Sequence changes in a nanobody against a clostridial DUF3783 protein

The target is a DUF3783 domain-containing protein from Clostridium, possibly one domain of it: MIGLNRKVLLVYGFNEEEKSILKKLVIENKIPSFKCIDKSMATNSLECILCDVDNSKYYGELPEEKVVLFNSCKDKEVTKAISTIKENISMDVIFAMVTETSVKWSFKELLEHLIEEREWFKNNSK

The starting binder is a nanobody, numbered sequentially along its chain: DVQLVESGGGLVQPGGSLRLSCAASESLFSLFPKAWYRQGPGEQRELVAVIDTDGSTAYADSVKGRFTISRDNAKNMVYLLMSNLRPEDTAVYYCNRFALGPWGQGTQVTVSS

Predicted structure:
């Protein structure tokens, strides 16, 4: 379970220009480094992704969302990363924590769940 | 780093009221929506109420008008004020956010005559 202790951001849905900005922000703002998740990784568990184990390729559709997942980051690092990314890249990003529950989920399962909760909110707000 | 502690549950008669509390250990909870979930006997956990970072709220249809979610960012507390309780509200109530756990022990609410 070496990957569970890895301080890293897992990022999905950022284009090449945005990834270049992220690299600068890691250095200049001292936010944690990141690893990109691409669509082909969607059926791999977050645990496998964190351990750099590539077990399967996904060829189907995946929602086009910007996602940042925090793994093993300190609270101040999370706070700083969120504000920094919102200020410099996009306000339209789903932020979440990797947890002992979600680490066993595939990225596809996690993404679908996060979107479902956002939609639940929209449908149930006044 | 994240610890959520639910409290305030108990045994109450139909029509009664309870206020549930959720203590969060760190300031990062001010940066995420807060939610109450519940799980009745033999049921799946379901969303009950959410409060977003801007204070806007959403409720399951079954509790609208009876439950109020609120938060105190200075104390890192989330509350669920439950009024006009019904037997079907009997469940273990959990506090969480979109980050999908970890789950606390929850707090039991039992509505029975």
């Amino acid at each position: 379970m070496i990957g569970l202790n890895r301080k890293v951001l897992l990022v999905y849905g950022f284009n090449e220009e945005e990834k270049s900005i992220l690299k600068k922000l890691v250095i200049e703002n001292k936010i944690p480094s990141f690893k990109c998740i691409d669509k082909s990784m969607a059926t791999n568990s977050l645990e496998c992704i964190l351990c750099d184990v590539d077990n399967s390729k996904y060829y189907g559709e995946l929602p086009e969302e910007k996602v940042v997942l925090f793994n093993s980051c300190k609270d101040k690092e999370v706070t700083k990363a969120i504000s920094t990314i919102k200020e410099n890249i996009s306000m339209d990003v789903i932020f979440a924590m990797v947890t002992e529950t979600s680490v066993k989920w595939s990225f596809k399962e996690l993404l679908e769940h996060l979107i479902e909760e956002r939609e639940w909110f929209k449908n149930n707000s006044k | 780093d994240v610890q959520l502690v639910e409290s305030g549950g108990g045994l109450v008669q139909p029509g009664g009221s309870l206020r549930l509390s959720c203590a969060a250990s760190e300031s990062l909870f001010s940066l995420f929506p807060k939610a109450w979930y519940r799980q009745g006997p033999g049921e799946q956990r379901e969303l009950v109420a959410v409060i977003d970072t801007d204070g806007s709220t959403a409720y399951a249809d079954s509790v609208k008008g009876r439950f109020t979610i609120s938060r105190d960012n200075a104390k890192n507390m989330v509350y669920l004020l439950m009024s006009n309780l019904r037997p079907e509200d009997t469940a273990v109530y959990y506090c969480n956010r979109f980050a999908l756990g970890p789950w606390g022990q929850g707090t039991q609410v039992t509505v029975s005559s």

All structures and binding changes here are computer predictions, and none is measured.

The first mutant carries p.Thr57Trp in the binder's CDR2, where threonine only grazes target Phe121, Ser125 and Lys126. Predicted binding with this replacement holds. Tryptophan also just skims Phe121 and Ser125, so its large ring seems to find little to grip. The starting design remains the parent, the best design so far.

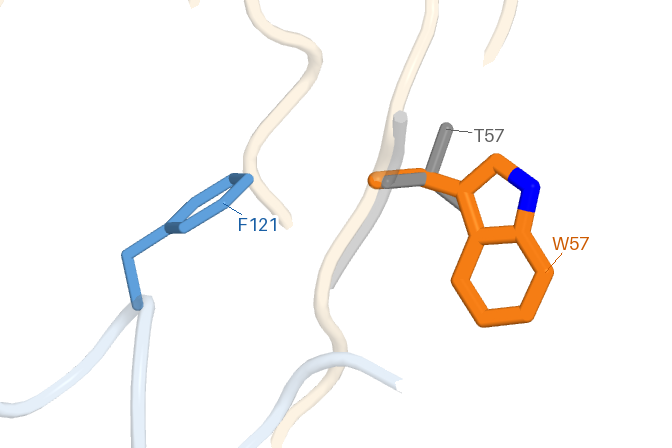
Replacement p.Thr57Trp beside target Phe121, with the old side chain gray, the new one orange and target residues blue. The close-ups each come from a single predicted structure, whose polar contacts are dashed; the text follows the consensus of the predictions, so the two can differ.

Next comes p.Leu28Ile/p.Leu31Ile/p.Phe98Glu/p.Pro102Ala. In CDR1, Leu28 rests on target Asp75, and Leu31 on Thr79 and Ile82. In CDR3, Phe98 lies against target Glu117, and Pro102 brushes Thr99. It would seem that this set leaves predicted affinity about where it was, and the parent stays. Ile28 additionally reaches target Met97, Ile31 shifts to Val78, and Ala102 stays peripheral. Glu98 puts a negative charge beside target Glu117, so repulsion may offset any better packing.

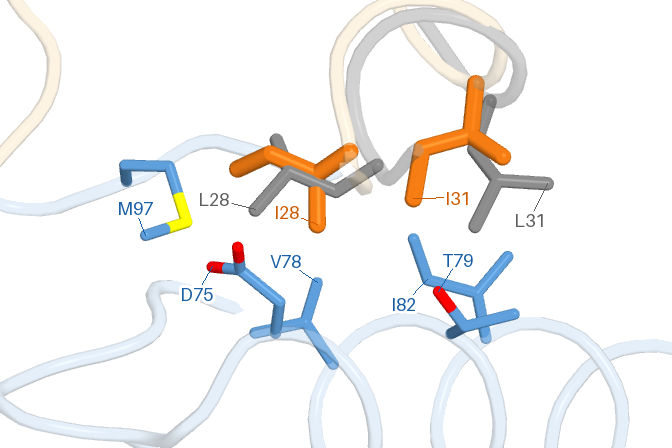
Replacements p.Leu28Ile/p.Leu31Ile with target Asp75, Val78, Thr79, Ile82 and Met97.

With p.Leu100Phe, CDR3 gives up a leucine that touches target Trp105, Leu110 and His113 and hydrogen bonds through its backbone to Thr99. Introduced into the parent, it produces no net change in modelled binding and is not kept. Phenylalanine meets target Ala96, Met97, Thr99 and Trp105 but lacks the hydrogen bond, apparently an even trade.

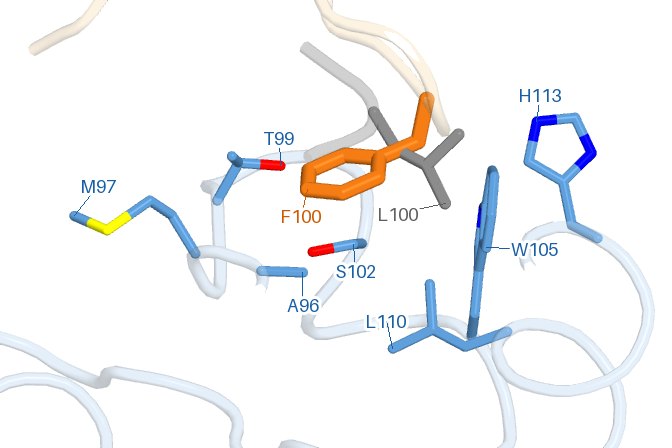
Replacement p.Leu100Phe with target Ala96, Met97, Thr99, Trp105, Leu110 and His113.

The replacement p.Phe98Trp enlarges the ring lying against target Glu117. Here's the takeaway: predicted binding holds steady, so the parent stands. Tryptophan leans on target Leu114 instead, and exchanging one contact for another seems to bring little.

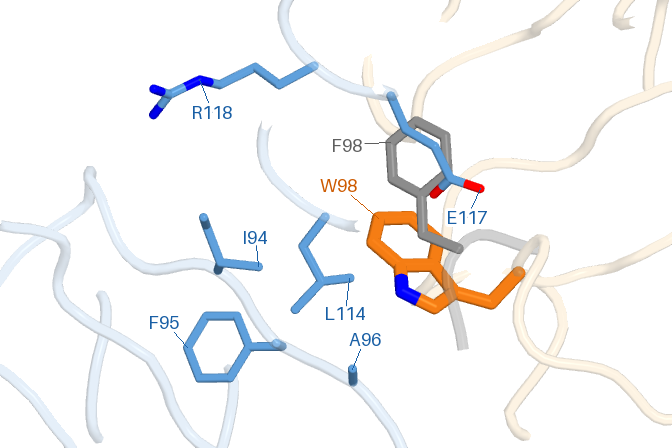
Replacement p.Phe98Trp with target Leu114 and Glu117.

In p.Leu28Ile/p.Phe98Trp/p.Ala99Ser/p.Leu100Asn, the old residues at 28, 98 and 100 touch target Asp75, Glu117 and the Trp105 patch, respectively, while Ala99 has no stable partner. This mutant's computed association is on par with the parent's, and it is set aside. Ile28 adds target Met97, Trp98 spans Glu117, Arg118 and Phe121, and the Ser99 backbone bonds to Glu117. These additions may be cancelled by losses: Asn100 retains only target Trp105, and binder Phe32 leaves target Phe95.

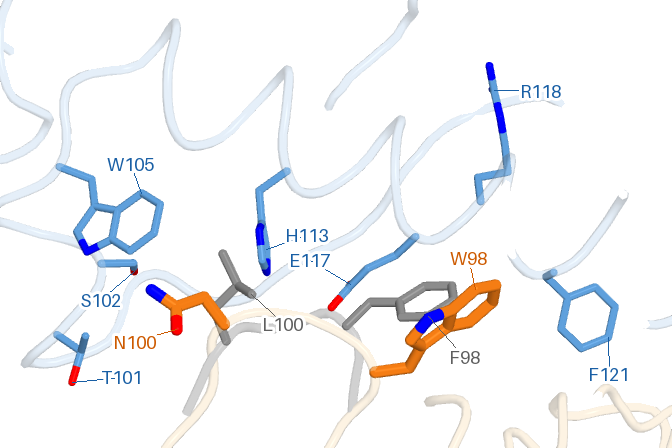
Replacements p.Leu100Asn/p.Phe98Trp with target Trp105, His113, Glu117, Arg118 and Phe121.

Another mutant, p.Leu28Met, changes only the leucine on target Asp75. In this model, it appears to leave the binder no better or worse at binding, and is not retained. Flexible methionine also reaches target Val78 and Met97, and binder Ser27 hydrogen bonds to Asp75, as in several earlier mutants. Neither addition seems sufficient for a gain.

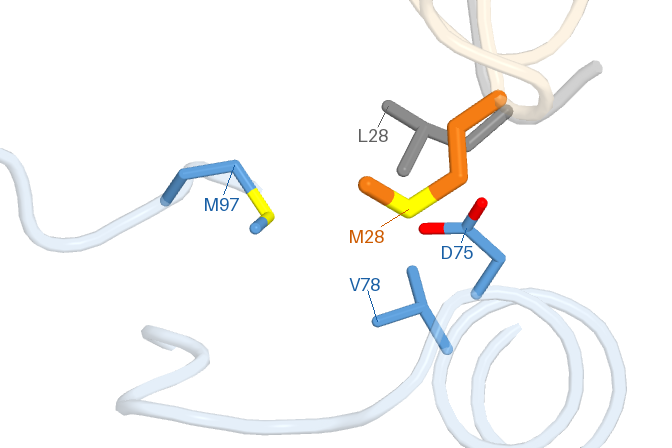
Replacement p.Leu28Met with target Asp75, Val78 and Met97.

Nearby, p.Leu31Met replaces the leucine against target Thr79 and Ile82. Predicted binding holds, and the parent is unchanged. Methionine covers the same residues, suggesting that this helical surface accepts either nonpolar chain.

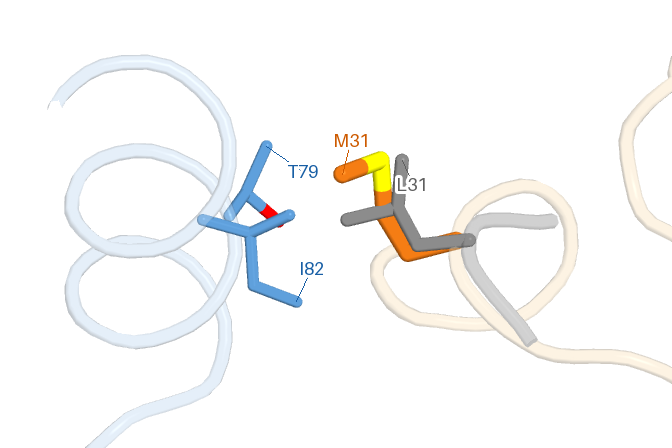
Replacement p.Leu31Met with target Thr79 and Ile82.

The mutant p.Leu28Ile/p.Leu31Pro/p.Val50Ser/p.Phe98Tyr involves all three loops. The leucines cover target Asp75, Thr79 and Ile82, Val50 in CDR2 touches Trp120 and Phe121, and Phe98 meets Glu117. It would seem that the set leaves predicted affinity higher, and it becomes the parent. Ile28 now contacts target Asp75, Val78 and Met97, with a backbone hydrogen bond to Asp75. Pro31 sits on target Val78, Ser50 keeps only Phe121, and Tyr98 stays on Glu117. CDR1 may be better seated, but no single replacement can be credited, and Ile28 has already appeared in neutral mutants.

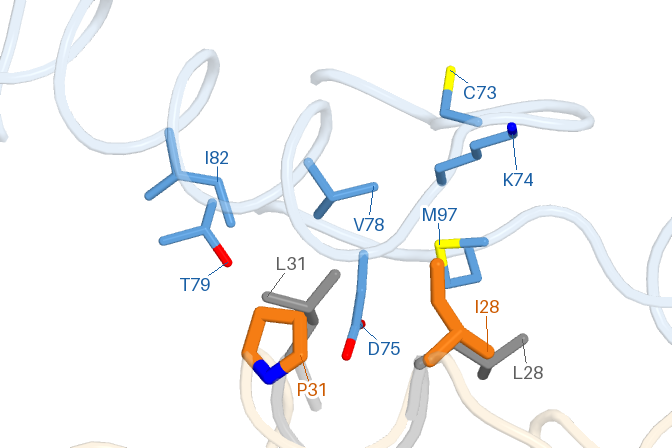
Replacements p.Leu28Ile/p.Leu31Pro with target Asp75, Val78, Thr79, Ile82 and Met97, the old binder laid onto the new pose.

In this parent, p.Leu100Ser removes a leucine that touches target Leu114 and bonds through its backbone to Thr99. The replacement produces no net change in predicted binding and is not adopted. Serine keeps the bond and loses the packing, which suggests that leucine's bulk is dispensable.

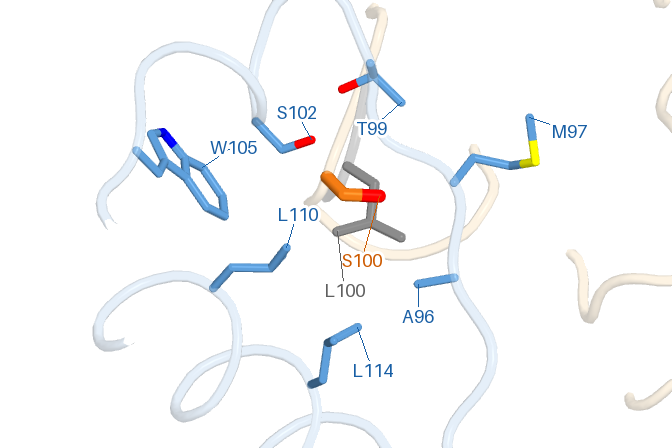
Replacement p.Leu100Ser with target Thr99, Trp105 and Leu114.

The same replacement returns in p.Pro31Leu/p.Ala99Ser/p.Leu100Ser. Beforehand, Pro31 touches target Val78, Ala99 grazes Trp105 and Glu117, and Leu100 meets Thr99 and Leu114. The takeaway is that modelled binding improves, making this the new parent. Leu31 recovers target Thr79 and Ile82, Ser99 bonds to Glu117 through both backbone and side chain, and Ser100 touches Trp105 while holding Thr99. A hydroxyl suits a carboxylate partner. Since Ser100 alone was neutral, the gain probably involves Ser99, Leu31 or the combination.

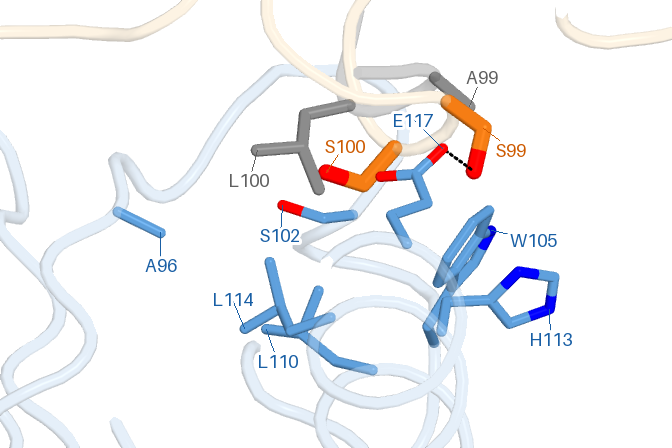
Replacements p.Leu100Ser/p.Ala99Ser with target Trp105, His113, Leu114 and Glu117.

Next is p.Ile28Phe/p.Ser56Trp/p.Tyr98Val. Ile28 contacts target Asp75, Val78 and Met97, and Ser56 in CDR2 skims Phe121. Tyr98 now lies against target Ala96, Leu114 and Glu117 and hydrogen bonds to the Phe95 backbone. This mutant's predicted association is strongly disfavored relative to the parent, which stays. Phe28 loses target Val78, Trp56 gains packing on Phe121, and Val98 keeps only Glu117. The new rings may fit poorly, or branched valine may constrain CDR3, but these effects cannot be separated.

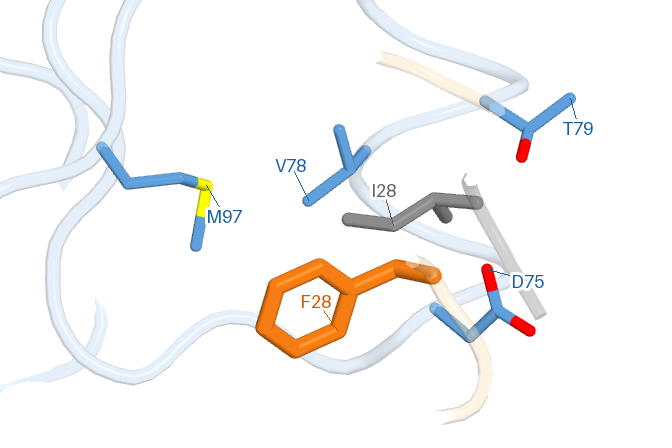
Replacement p.Ile28Phe with target Asp75, Val78, Thr79 and Met97.

With p.Tyr98Gly, the side chain contacting target Phe95, Ala96, Leu114 and Glu117 is removed entirely. In this model, that appears to leave the binder better at binding, and the mutant becomes the parent. Glycine hardly reaches Glu117. Binder Arg97 gains target Met97, while binder Tyr37 loses its bond to Glu117 and Pro102 leaves target Thr99. The contacts alone do not explain the gain. Perhaps glycine's backbone freedom lets CDR3 settle more comfortably.

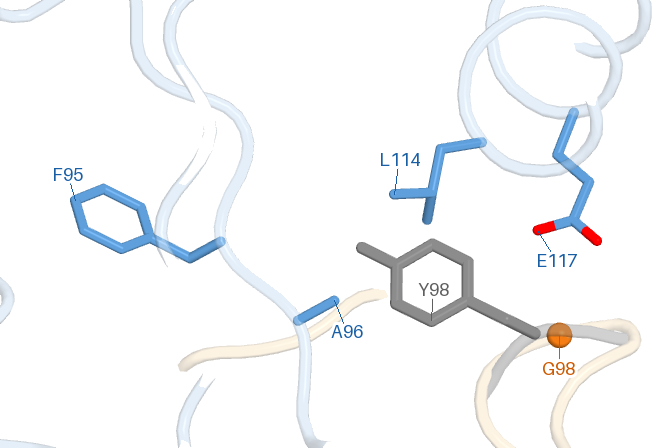
Replacement p.Tyr98Gly with target Phe95, Ala96, Leu114 and Glu117.

In p.Ser50Val/p.Ser56Asn/p.Gly98Met/p.Ser100Asn, the outgoing Ser50 rests on target Phe121, Ser56 skims it, Gly98 brushes Glu117, and Ser100 holds Thr99 and Trp105. Predicted binding with this set worsens, and it is discarded. Yet Val50 regains target Trp120, Met98 packs against Glu117, and Asn100 adds hydrogen bonds to Ser102 and the Met97 backbone, while Asn56 stays marginal. These contacts do not account for the loss, though giving up glycine's flexibility might contribute.

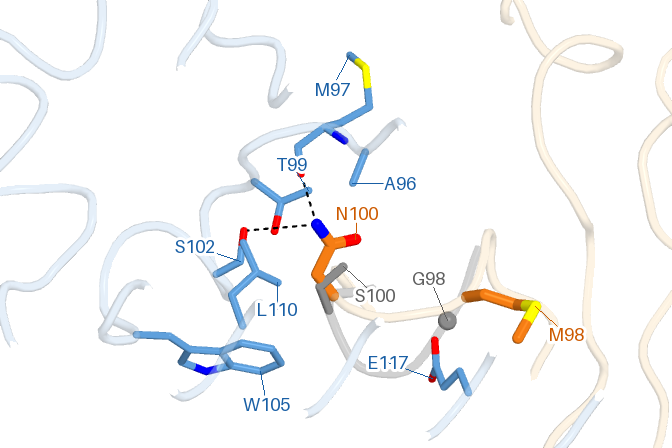
Replacements p.Ser100Asn/p.Gly98Met with target Met97, Thr99, Ser102, Trp105 and Glu117.

The single replacement p.Ser100Phe acts on the serine that bonds to target Thr99 and touches Trp105. It would seem to leave modelled affinity lower, so serine stays. The ring spreads across target Ser102, Trp105, Leu110, His113 and Leu114, but the backbone bond disappears and binder Arg97 loses target Met97. Phenylalanine was tolerated in the starting design, so the cost probably depends on how the remodelled loop sits.

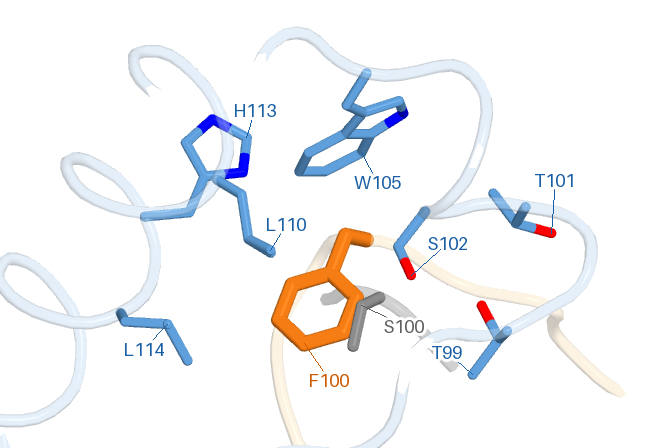
Replacement p.Ser100Phe with target Thr99, Ser102, Trp105, Leu110, His113 and Leu114.

The set p.Ile28Leu/p.Phe32Tyr/p.Tyr59Leu/p.Arg97Tyr follows. Ile28 covers target Asp75, Val78 and Met97, and Phe32 in CDR1 nestles among Val78, Phe95, Ala96 and Met97. Tyr59 in CDR2 pairs backbone to backbone with target Asn124, and Arg97 in CDR3 touches Met97. Introduced into the parent, the set produces a predicted loss in binding and is dropped. Leu28, Leu59 and Tyr97 preserve their predecessors' contacts, but Tyr32 loses target Val78, and binder Leu31 moves from Ile82 to Val78. A hydroxyl at 32 may be unwelcome in this nonpolar patch, though no mutant tests it alone.

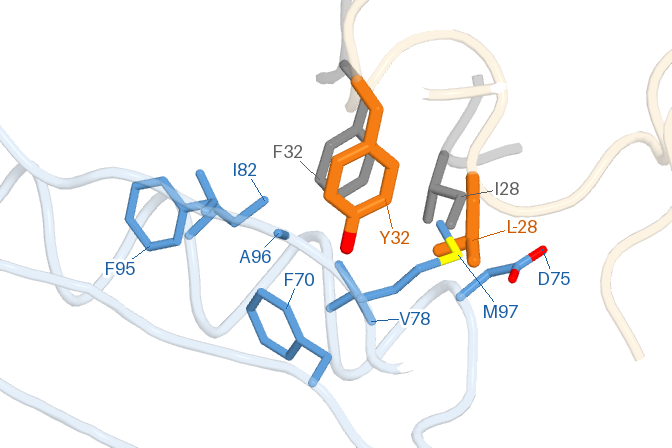
Replacements p.Phe32Tyr/p.Ile28Leu with target Asp75, Val78, Ile82, Phe95, Ala96 and Met97.

In p.Ser56Phe/p.Tyr59Phe/p.Ser100Phe, the outgoing Ser56 grazes target Phe121, Tyr59 bonds to Asn124, and Ser100 holds Thr99 and Trp105. The takeaway is that predicted binding deteriorates, and the parent stands. Phe56 packs against target Phe121 and Phe59 keeps the backbone bond. Phe100 reaches target Leu110, His113 and Leu114, but the Thr99 bond and binder Arg97's contact with Met97 vanish again. Phe100 was unfavorable alone in this parent and may explain much of the loss.

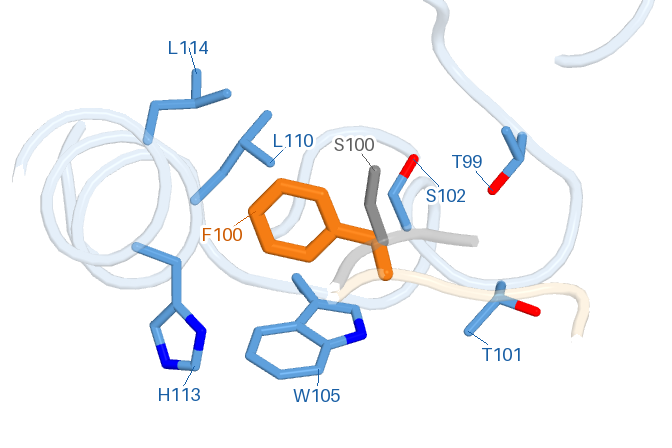
Replacement p.Ser100Phe with target Thr99, Trp105, Leu110, His113 and Leu114.

The best design carries p.Leu28Ile/p.Val50Ser/p.Phe98Gly/p.Ala99Ser/p.Leu100Ser, with position 31 back at leucine. It is predicted to bind far better than the start, with a confidently modelled interface: DVQLVESGGGLVQPGGSLRLSCAASESIFSLFPKAWYRQGPGEQRELVASIDTDGSTAYADSVKGRFTISRDNAKNMVYLLMSNLRPEDTAVYYCNRGSSGPWGQGTQVTVSS

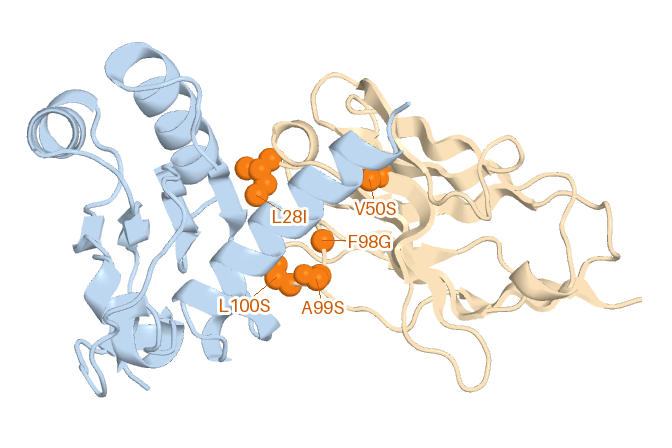
The final complex, with the target pale blue, the binder pale orange and side chains that differ from the start as orange spheres.

For this target, the predictions favor nonpolar CDR1 side chains against the surface formed by target Val78, Ile82, Phe95, Ala96 and Met97. Binder Ile28, Leu31 and Phe32 supply these, with the Ser27 backbone bonding to target Asp75. On the other side, binder Leu47, Ser50, Asp52 and Ala58 cover target Trp120 and Phe121. The backbone at binder position 59 pairs with target Asn124 whichever side chain was tried.

In CDR3, the predictions favor small residues after Arg97, which rests on target Met97. Glycine at 98 is the only single replacement to give a predicted gain. Ser99 hydrogen bonds to target His113 and Glu117, and Ser100 touches Trp105 while its backbone holds Thr99. The clearest thing to avoid in this loop is phenylalanine at 100. Rings at binder 28 or 56 and tyrosine at 32 are also suspect, although they appear only in combinations. Additional contacts are not enough by themselves to raise predicted affinity.